# Fitting a helical minibinder to the deamidase CheD

The site to be covered on CheD, the bacterial chemoreceptor glutamine deamidase, is chemically mixed. Much of it is loop, where backbone groups and small hydroxyl side chains lie beside hydrophobic patches, and a neighbouring helix carries both positive and negative charges. A binder has to cover the greasy parts while replacing the hydrogen bonds that the polar parts would otherwise make with water.

Target sequence: MEVSLKLLQTWVGKEKIKIEKVATGMAIIIWDPFARRCAATHFFSSDESRVEEKIRELLNALGVKDHDFEKLRVKLAGGADVAGLQIGKKFSAAVVNAIRKLKLPVGGYDIGGNVTRTVSFDPVTGRCVISYLIGGQREI

Starting binder: MTLDEAVAEKELEDAVNYMRARVRQLKRRGLKYDPEDGITLEEAEELLRELERALREVRRARRRRQ

A model of the two together, with the target as the first chain:
């Protein structure tokens, strides 16, 4: 079964997920390949501390401790810029900085540009597919 | 305005509407903390202000480009 996440929703589970219409915001997926589970959200903030708190919420939902972070893989998508403004860049920078501070391994990313994305992720396989509104797709 | 730009503006509008509703619910119930989102009322209001500012900037930039 597939679960569609609503924006600002936090989800944890083993089901395949879809995050639609990711433009300036950020899709953040933290994958535990051994448990075949993920925690995910579609989030918005340029405040690195607020983003770190949200990411720790995802980690807590997965039930992982700091010493197990290295076994995780993060998938990131979004942060598009709009109309010459760098709002998406601010959102993605906050996420990247928080991930780097927490020393979480990034398993794939598709950030920036002026594009709208749909993110599909399967926690069983780790397959993450980005589909673009204008057409085309890629795996990250 | 491109389709991608329209979706980006709508994305921010939806985020603002969501946070506005959450803040309104917390205030109506007299609660200082939202256990569903794991956020205090103060933090929710700060996030709402950030999102509202971003939306205003996008709308202003769109009007200048028309």
């Amino acid at each position: 079964m597939e679960v569609s996440l609503k924006l600002l929703q936090t989800w944890v589970g083993k089901e395949k997920i879809k995050i639609e219409k990711v433009a300036t915001g950020m899709a953040i997926i933290i994958w535990d390949p051994f448990a075949r589970r993920c925690a995910a959200t579609h989030f918005f903030s340029s405040d690195e501390s607020r983003v770190e708190e949200k990411i720790r919420e995802l980690l807590n939902a997965l039930g992982v401790k700091d010493h197990d972070f290295e076994k995780l893989r993060v998938k990131l998508a979004g942060g598009a810029d709009v109309a010459g403004l760098q709002i998406g860049k601010k959102f993605s920078a906050a996420v990247v900085n928080a991930i780097r501070k927490l020393k979480l391994p990034v398993g794939g990313y598709d950030i920036g540009g002026n594009v709208t994305r749909t993110v599909s992720f399967d926690p069983v396989t780790g397959r993450c597919v980005i589909s673009y509104l204008i057409g085309g797709q890629r795996e990250i | 305005m491109t389709l991608d730009e329209a979706v980006a503006e709508k994305e921010l509008e939806d985020a603002v509407n969501y946070m506005r509703a959450r803040v309104r619910q917390l205030k109506r119930r007299g609660l200082k903390y939202d256990p569903e989102d794991g956020i205090t009322l103060e933090e929710a209001e700060e996030l709402l202000r950030e999102l509202e500012r971003a939306l205003r900037e996008v709308r202003r930039a769109r009007r200048r480009r028309q």

The binder has 66 residues and presents two helices to the target. Each mutant is made from the best design so far, the incumbent, and compared with it. All structures and effects described here come from computation, not from experiment.

## 1. Glutamate 57 to alanine

Swapping glutamate 57 to alanine is predicted to be beneficial. On the binder's second helix, the glutamate only grazes the target's Leu85 and Ile87, and the alanine still brushes Leu85. Meanwhile, binder Glu5 and Val58 both settle against target Val82. Removing a charge from beside hydrophobic side chains plausibly lets the surfaces fit together better. This mutant becomes the incumbent.

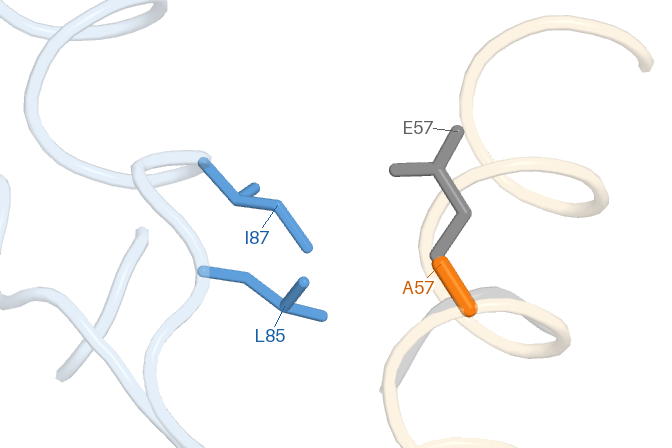
Glutamate 57 to alanine near target Leu85 and Ile87, with the old side chain gray, the new one orange and target residues blue. Throughout, dashed lines are the polar contacts of just the one model drawn; only those that persist from model to model count as bonds in the text.

## 2. Glutamate 11 to serine, glutamate 50 to arginine

With glutamate 11 changed to serine and glutamate 50 to arginine, the predicted effect is strongly negative. No reliable binding arrangement emerges. In the incumbent, Glu11 on the first helix hydrogen-bonds to the backbone of target Ala23, Thr24 and Gly25 and to the Thr24 and His42 side chains. Glu50 on the second helix bonds to target Ser45 and Ser46. Serine is probably too short for the first job, and arginine donates hydrogen bonds where glutamate accepts them, but their effects cannot be separated.

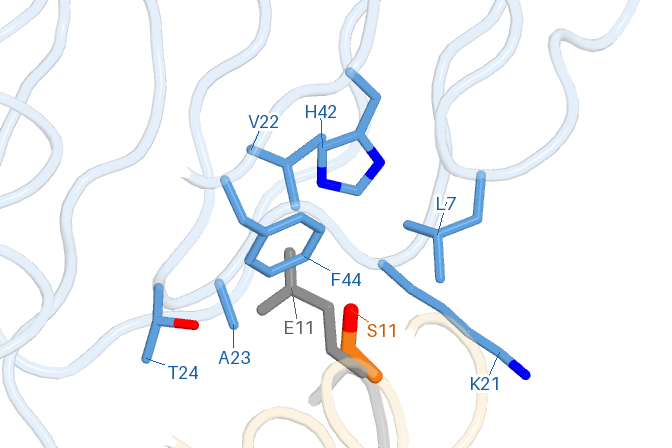
Glutamate 11 to serine, with target Lys21 through Thr24, His42 and Phe44.

## 3. Glutamate 5 to leucine, leucine 47 to alanine

Changing glutamate 5 to leucine and leucine 47 to alanine is predicted to diminish binding. Binder position 5 keeps its contact with target Val82, but Ala47, on the second helix, cannot reach target Phe43 and Arg50 as leucine does. Binder Asp4 and Glu50 also lose some of their contacts. The shortened side chain is a reasonable suspect, though neither swap is tested alone.

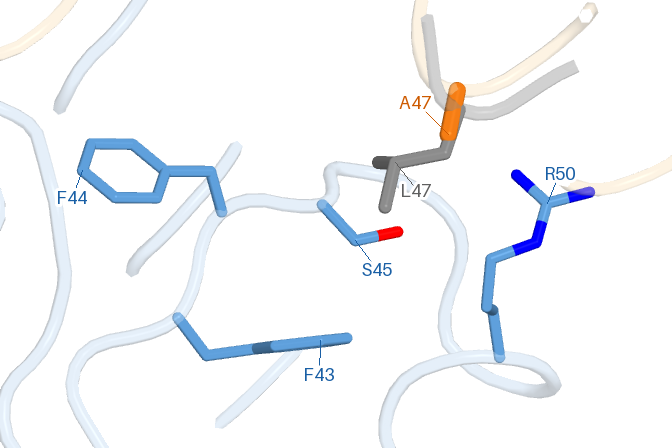
Leucine 47 to alanine, with target Phe43, Phe44, Ser45 and Arg50.

## 4. Valine 58 to alanine

The modelled interaction gets much weaker when valine 58 becomes alanine. From the second helix, valine rests against target Val82, whereas alanine merely skims Val82 and Leu85. The branched side chain appears to fill a hydrophobic gap that a methyl group leaves open.

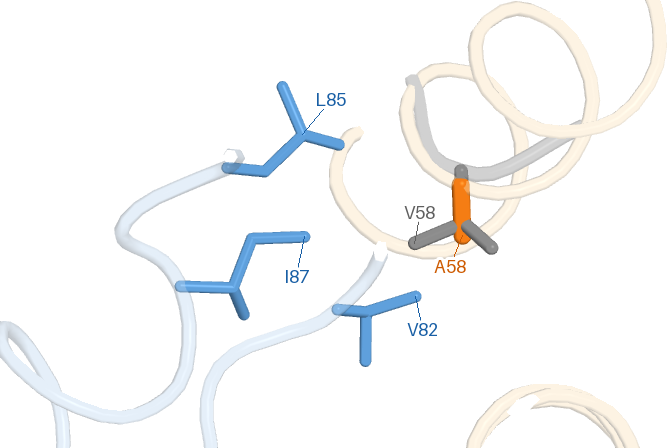
Valine 58 to alanine, with target Val82, Leu85 and Ile87.

## 5. Tyrosine 18 to arginine

Tyrosine 18 to arginine is predicted to be strongly deleterious. The tyrosine, on the first helix, lies against target Leu8 and Gln9. Arginine shifts to target Lys6 and Leu7, gaining a hydrogen bond to the Leu7 backbone but bringing its positive charge close to the lysine. Binder Val7 loses target Lys21, and binder Glu5 slides from Val82 to Ala83. The new bond evidently does not compensate for these changes.

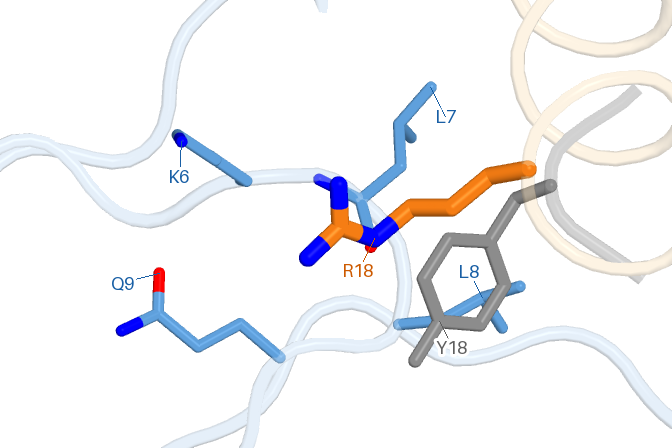
Tyrosine 18 to arginine, with target Lys6 through Gln9.

## 6. Tyrosine 18 to lysine

For tyrosine 18 to lysine, the predicted effect is also strongly negative. Lysine touches target Leu7 in place of Leu8 and Gln9, and binder Glu5 makes the same shift. No close approach of like charges appears here, so the likelier common cause is the loss of the aromatic ring, whose broad face a flexible cation replaces poorly.

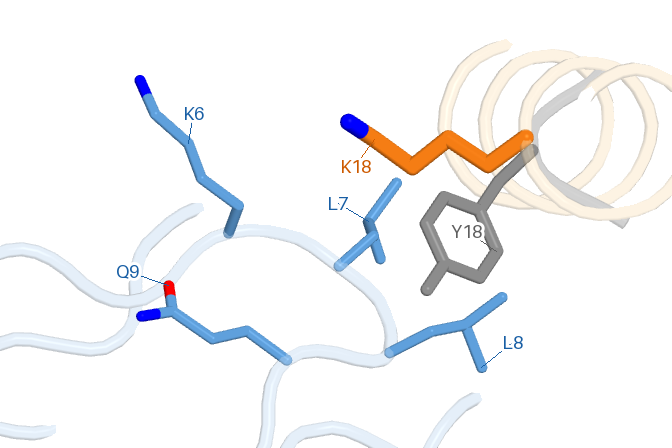
Tyrosine 18 to lysine, with target Lys6 through Gln9.

## 7. Glutamate 11 to glutamine, alanine 61 to valine

Together, glutamate 11 to glutamine and alanine 61 to valine are predicted to diminish binding sharply. The binder has no dependable placement. Glutamine keeps glutamate's length but loses the charge and turns an acceptor into a donor, an awkward match for the target's backbone NH groups. Valine adds bulk where the second helix meets target Leu85. Either could be responsible.

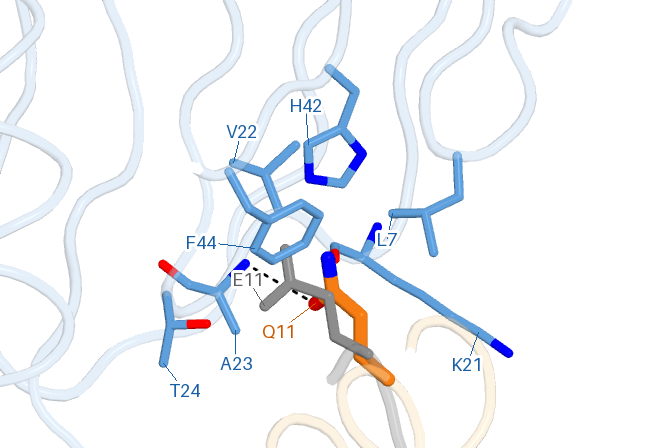
Glutamate 11 to glutamine, with target Lys21 through Thr24, His42 and Phe44.

## 8. Alanine 15 to phenylalanine, glycine 38 to asparagine

Swapping alanine 15 to phenylalanine and glycine 38 to asparagine makes the modelled interaction much weaker. Ala15 on the first helix touches only target Phe44, while the new ring also reaches Leu7, Leu8 and His42. Asn38, in a binder loop, picks up target Glu57. Yet binder Leu47 loses its hold on target Phe43 and Arg50. The ring may be wedging the partners apart, although it is not tested alone.

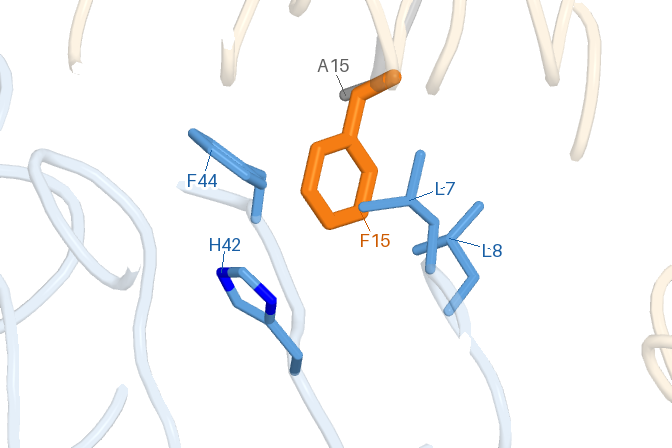
Alanine 15 to phenylalanine, with target Leu7, Leu8, His42 and Phe44.

## 9. Alanine 15 to proline, alanine 61 to valine

The combination of alanine 15 to proline and alanine 61 to valine is predicted to be highly deleterious. The complex cannot be modelled with confidence. These alanines face target Phe44 and Leu85, respectively. Proline lacks the backbone NH needed within a helix, and valine may crowd the leucine, so both are plausible causes.

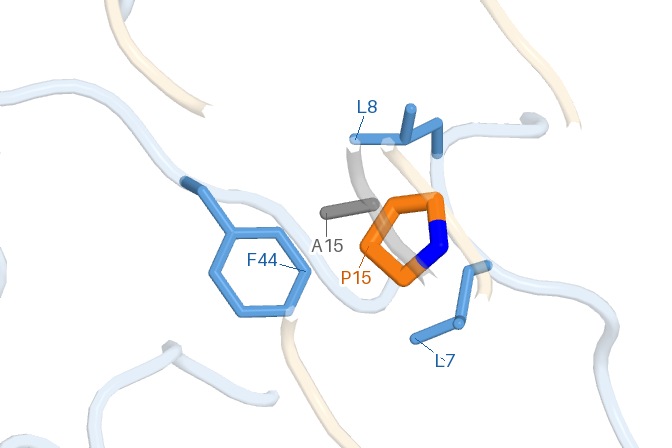
Alanine 15 to proline, with target Leu7, Leu8 and Phe44.

## 10. Alanine 61 to proline

On its own, alanine 61 to proline has a large negative predicted effect. The contact with target Leu85 disappears, as do those of binder Val58 with Val82 and binder Arg65 with Ala83. Losses on both sides of the swap suggest that proline distorts the end of the second helix.

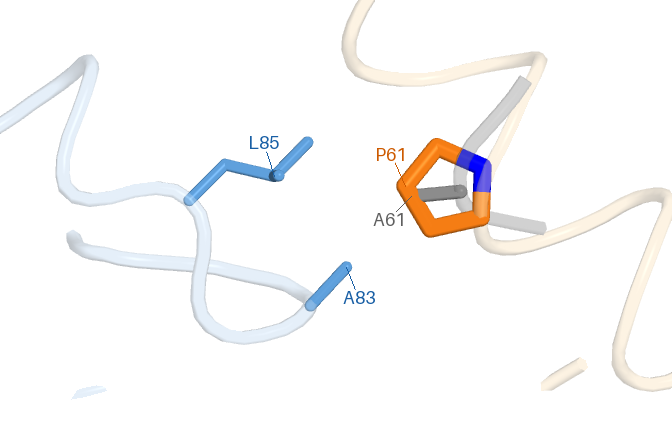
Alanine 61 to proline, with target Ala83 and Leu85.

## 11. Leucine 47 to arginine, glutamate 50 to threonine

Binding is predicted to diminish with leucine 47 changed to arginine and glutamate 50 to threonine. Arg47 retains target Phe43 but loses target Arg50. The shorter Thr50 gives up the hydrogen bonds to target Ser45 and Ser46. Binder Glu43 gains a salt bridge to target Arg50, but binder Glu46 ends up near the like charge of target Asp47. The new ion pair apparently cannot cover the combined cost.

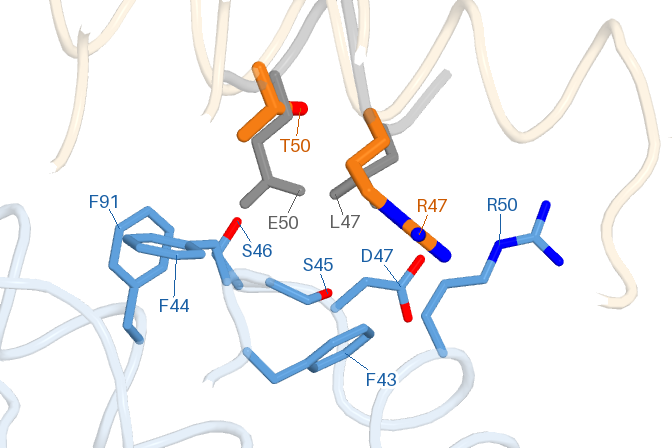
Leucine 47 to arginine and glutamate 50 to threonine, with target Phe43 through Asp47, Arg50 and Phe91.

## 12. Glutamate 5 to aspartate, leucine 12 to phenylalanine

The predicted effect of glutamate 5 to aspartate with leucine 12 to phenylalanine is severely negative. No credible docked structure results. In the incumbent's first helix, Glu5 meets target Val82, and Leu12 lightly touches target Thr24, Phe44 and Phe91. Aspartate is shorter and less suited to a helix, and a rigid ring might not fit at position 12, but there are no new contacts to settle the matter.

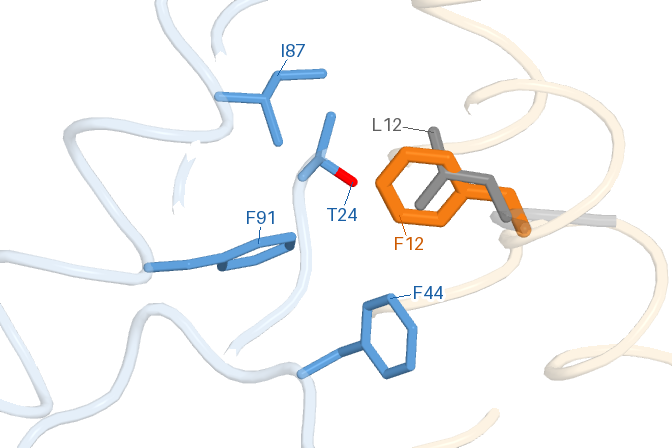
Leucine 12 to phenylalanine, with target Thr24, Phe44, Ile87 and Phe91.

## 13. Glutamate 46 to arginine

Glutamate 46 to arginine is predicted to be deleterious. The glutamate, on the second helix, forms a salt bridge with target Arg50, whereas the arginine finds no stable partner. Neighbouring binder Leu47 also loses target Phe43 and Arg50. The ion pair probably helps hold this stretch of helix against the target.

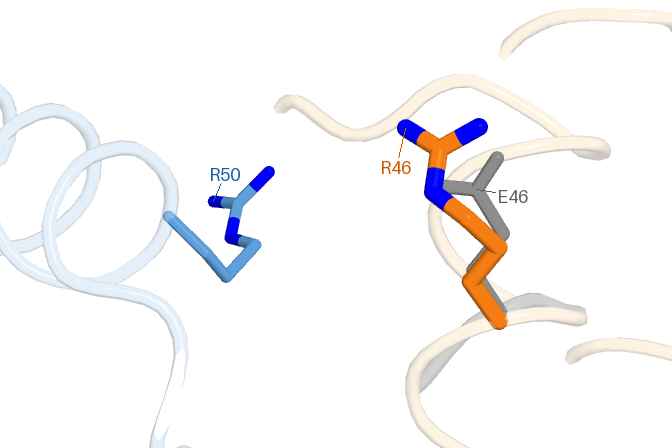
Glutamate 46 to arginine, with target Arg50.

## 14. Leucine 47 to tyrosine

Leucine 47 to tyrosine is predicted to be neutral. Tyrosine preserves the contacts with target Phe43 and Arg50 and adds a hydrogen bond to the Phe44 backbone, while binder Ala54 loses target Ile87. There seems to be room for a ring here, with gains and losses roughly cancelling. The incumbent keeps its leucine.

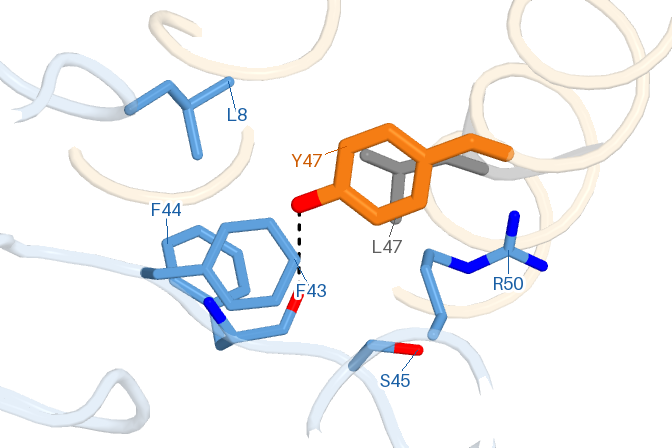
Leucine 47 to tyrosine, with target Leu8, Phe43, Phe44, Ser45 and Arg50.

## 15. Arginine 20 to serine, glutamate 50 to arginine

When arginine 20 becomes serine and glutamate 50 becomes arginine, the modelled interaction gets far weaker. Position 20, on the first helix, has no lasting target contact in either form. The binder's new Arg50 bonds to target Ser46 but loses Ser45 and the Ser46 backbone, while binder Glu46 and Leu47 both let go of the target's Arg50. These changes point toward the charge reversal, though an indirect effect of the serine remains possible.

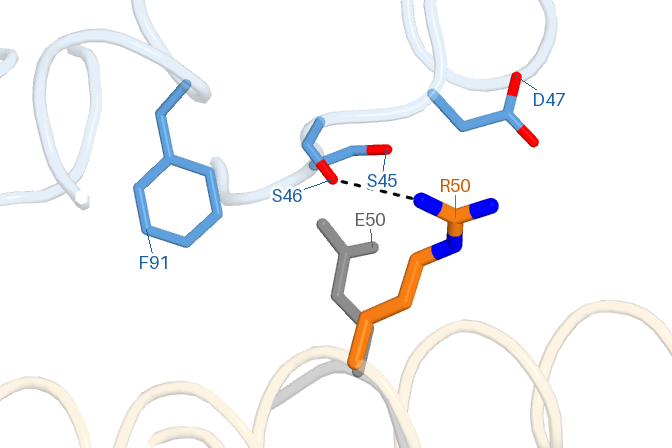
Glutamate 50 to arginine, with target Ser45, Ser46, Asp47 and Phe91.

## 16. Aspartate 37 to threonine

Aspartate 37 to threonine has a negative predicted effect. Either side chain in this binder loop only brushes target Lys54 and Glu57, and binder Val58 even gains a contact with target Leu85. The contacts do not explain this result.

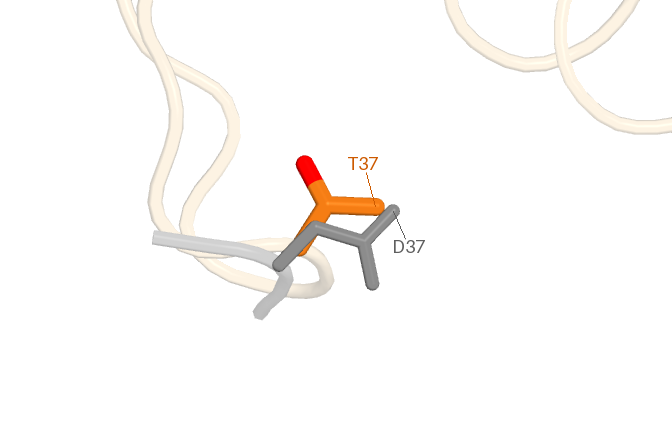
Aspartate 37 to threonine, with no target residue near enough to be drawn.

## 17. Glycine 38 to asparagine, alanine 54 to phenylalanine

Changing glycine 38 to asparagine and alanine 54 to phenylalanine is predicted to boost binding. Ala54 on the second helix reaches only target Ile87, but Phe54 spreads across Ser46, Ile87, Lys90 and Phe91. Asn38 again meets target Glu57. Binder Glu5 loses target Val82, and binder Glu11 loses its bond to the Thr24 side chain while keeping its backbone bonds. Burying a ring among hydrophobic groups is an attractive explanation, but neither swap is isolated. Both join Ala57 in the new incumbent.

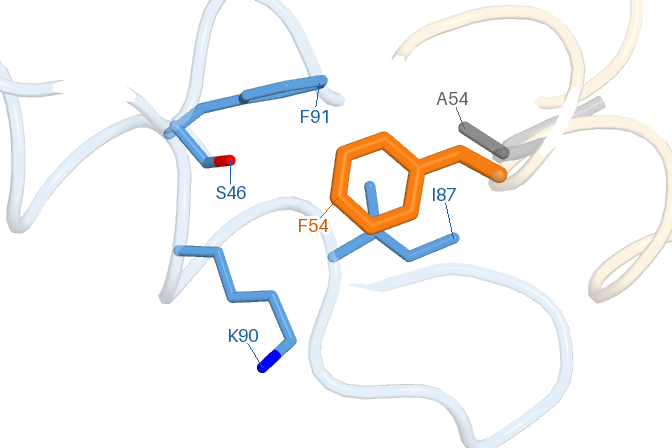
Alanine 54 to phenylalanine, with target Ser46, Ile87, Lys90 and Phe91.

## 18. Glutamate 11 to glutamine, leucine 47 to glutamate

Glutamate 11 to glutamine, paired with leucine 47 to glutamate, is predicted to be strongly deleterious. Gln11 bonds to the backbone of target Lys21 and Ala23 but loses Thr24, Gly25 and His42. Glu47 gains a salt bridge with target Arg50 and gives up the leucine's contact with Ser45. Binder Asp14, Met19 and Asn38 also lose target contacts. The altered bonding suggests that an amide cannot stand in for the carboxylate, though Glu47 may share the blame.

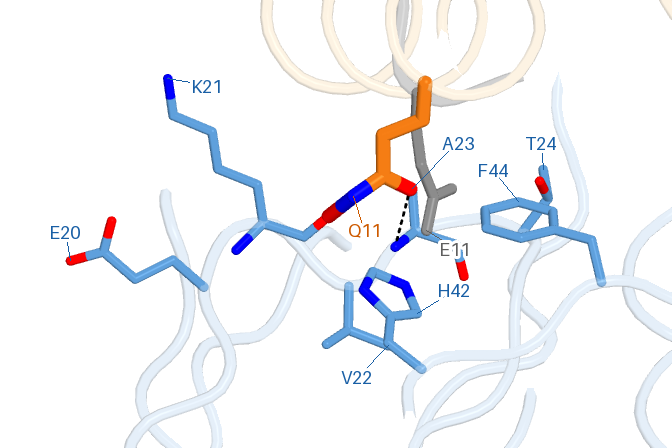
Glutamate 11 to glutamine, with target Glu20 through Thr24, His42 and Phe44.

## 19. Glutamate 9 to aspartate, glutamate 11 to arginine

With glutamate 9 swapped to aspartate and glutamate 11 to arginine, predicted binding diminishes greatly. The model offers no trustworthy position for the binder. In the incumbent, Glu9 on the first helix is peripheral, just grazing target Val82. A long cation in place of Glu11, facing the target's hydrogen-bond donors, is the likelier problem, although the two swaps are not separated.

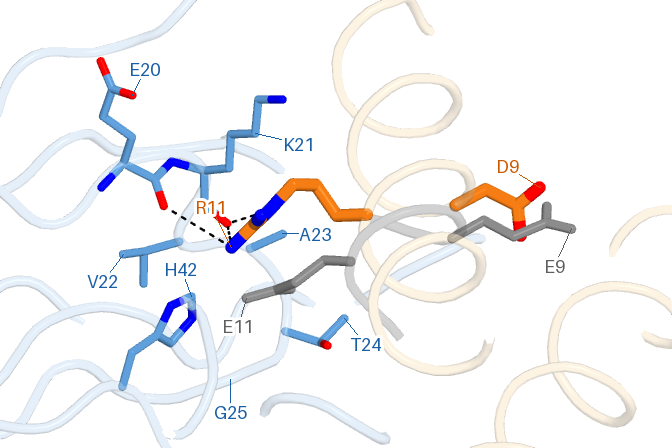
Glutamate 11 to arginine and glutamate 9 to aspartate, with target Glu20 through Gly25 and His42.

## What CheD asks of a binder

The best design is mutant 17, which carries glycine 38 to asparagine, alanine 54 to phenylalanine and glutamate 57 to alanine. Its interface is modelled with confidence, and its predicted interaction is much stronger than that of the starting design.

Final binder: MTLDEAVAEKELEDAVNYMRARVRQLKRRGLKYDPEDNITLEEAEELLRELERFLRAVRRARRRRQ

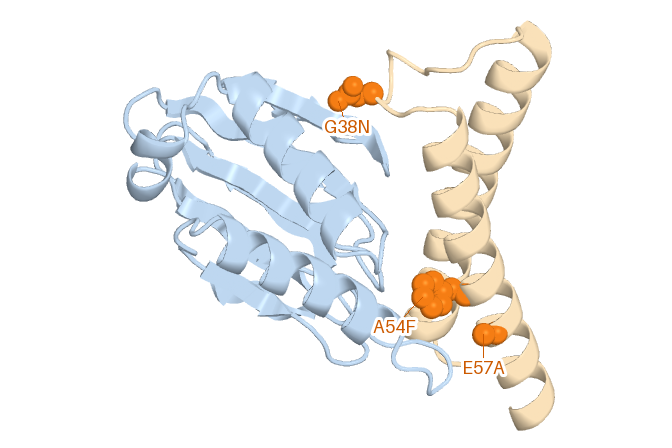
The final complex, with the target pale blue, the binder pale orange and the side chains that differ from the start shown as orange spheres.

The predictions favor acidic side chains where the target offers hydrogen-bond donors or positive charge. Binder Glu11 engages the target's Ala23 to Gly25 backbone and His42, Glu50 engages Ser45 and Ser46, and Glu46 pairs with target Arg50. Every mutant that replaces one of these fares worse, although only position 46 is tested alone.

Around them, the models favor hydrophobic side chains sized to the space available. On the binder, that means Tyr18 against target Leu8, Val58 against Val82, and leucine or tyrosine at position 47 beside target Arg50. Phe54 against target Ile87, Lys90 and Phe91 is favored in combination with Asn38. Alanine is preferred to glutamate at binder position 57, and remains the best residue tried at positions 15 and 61.

The predictions argue against a cation at binder position 18, reversing the charge of the interface glutamates, trimming Val58, replacing Asp37 with threonine, and putting proline in the helices. Extra contacts or a new salt bridge are not enough in these models when they come at the expense of the existing fit.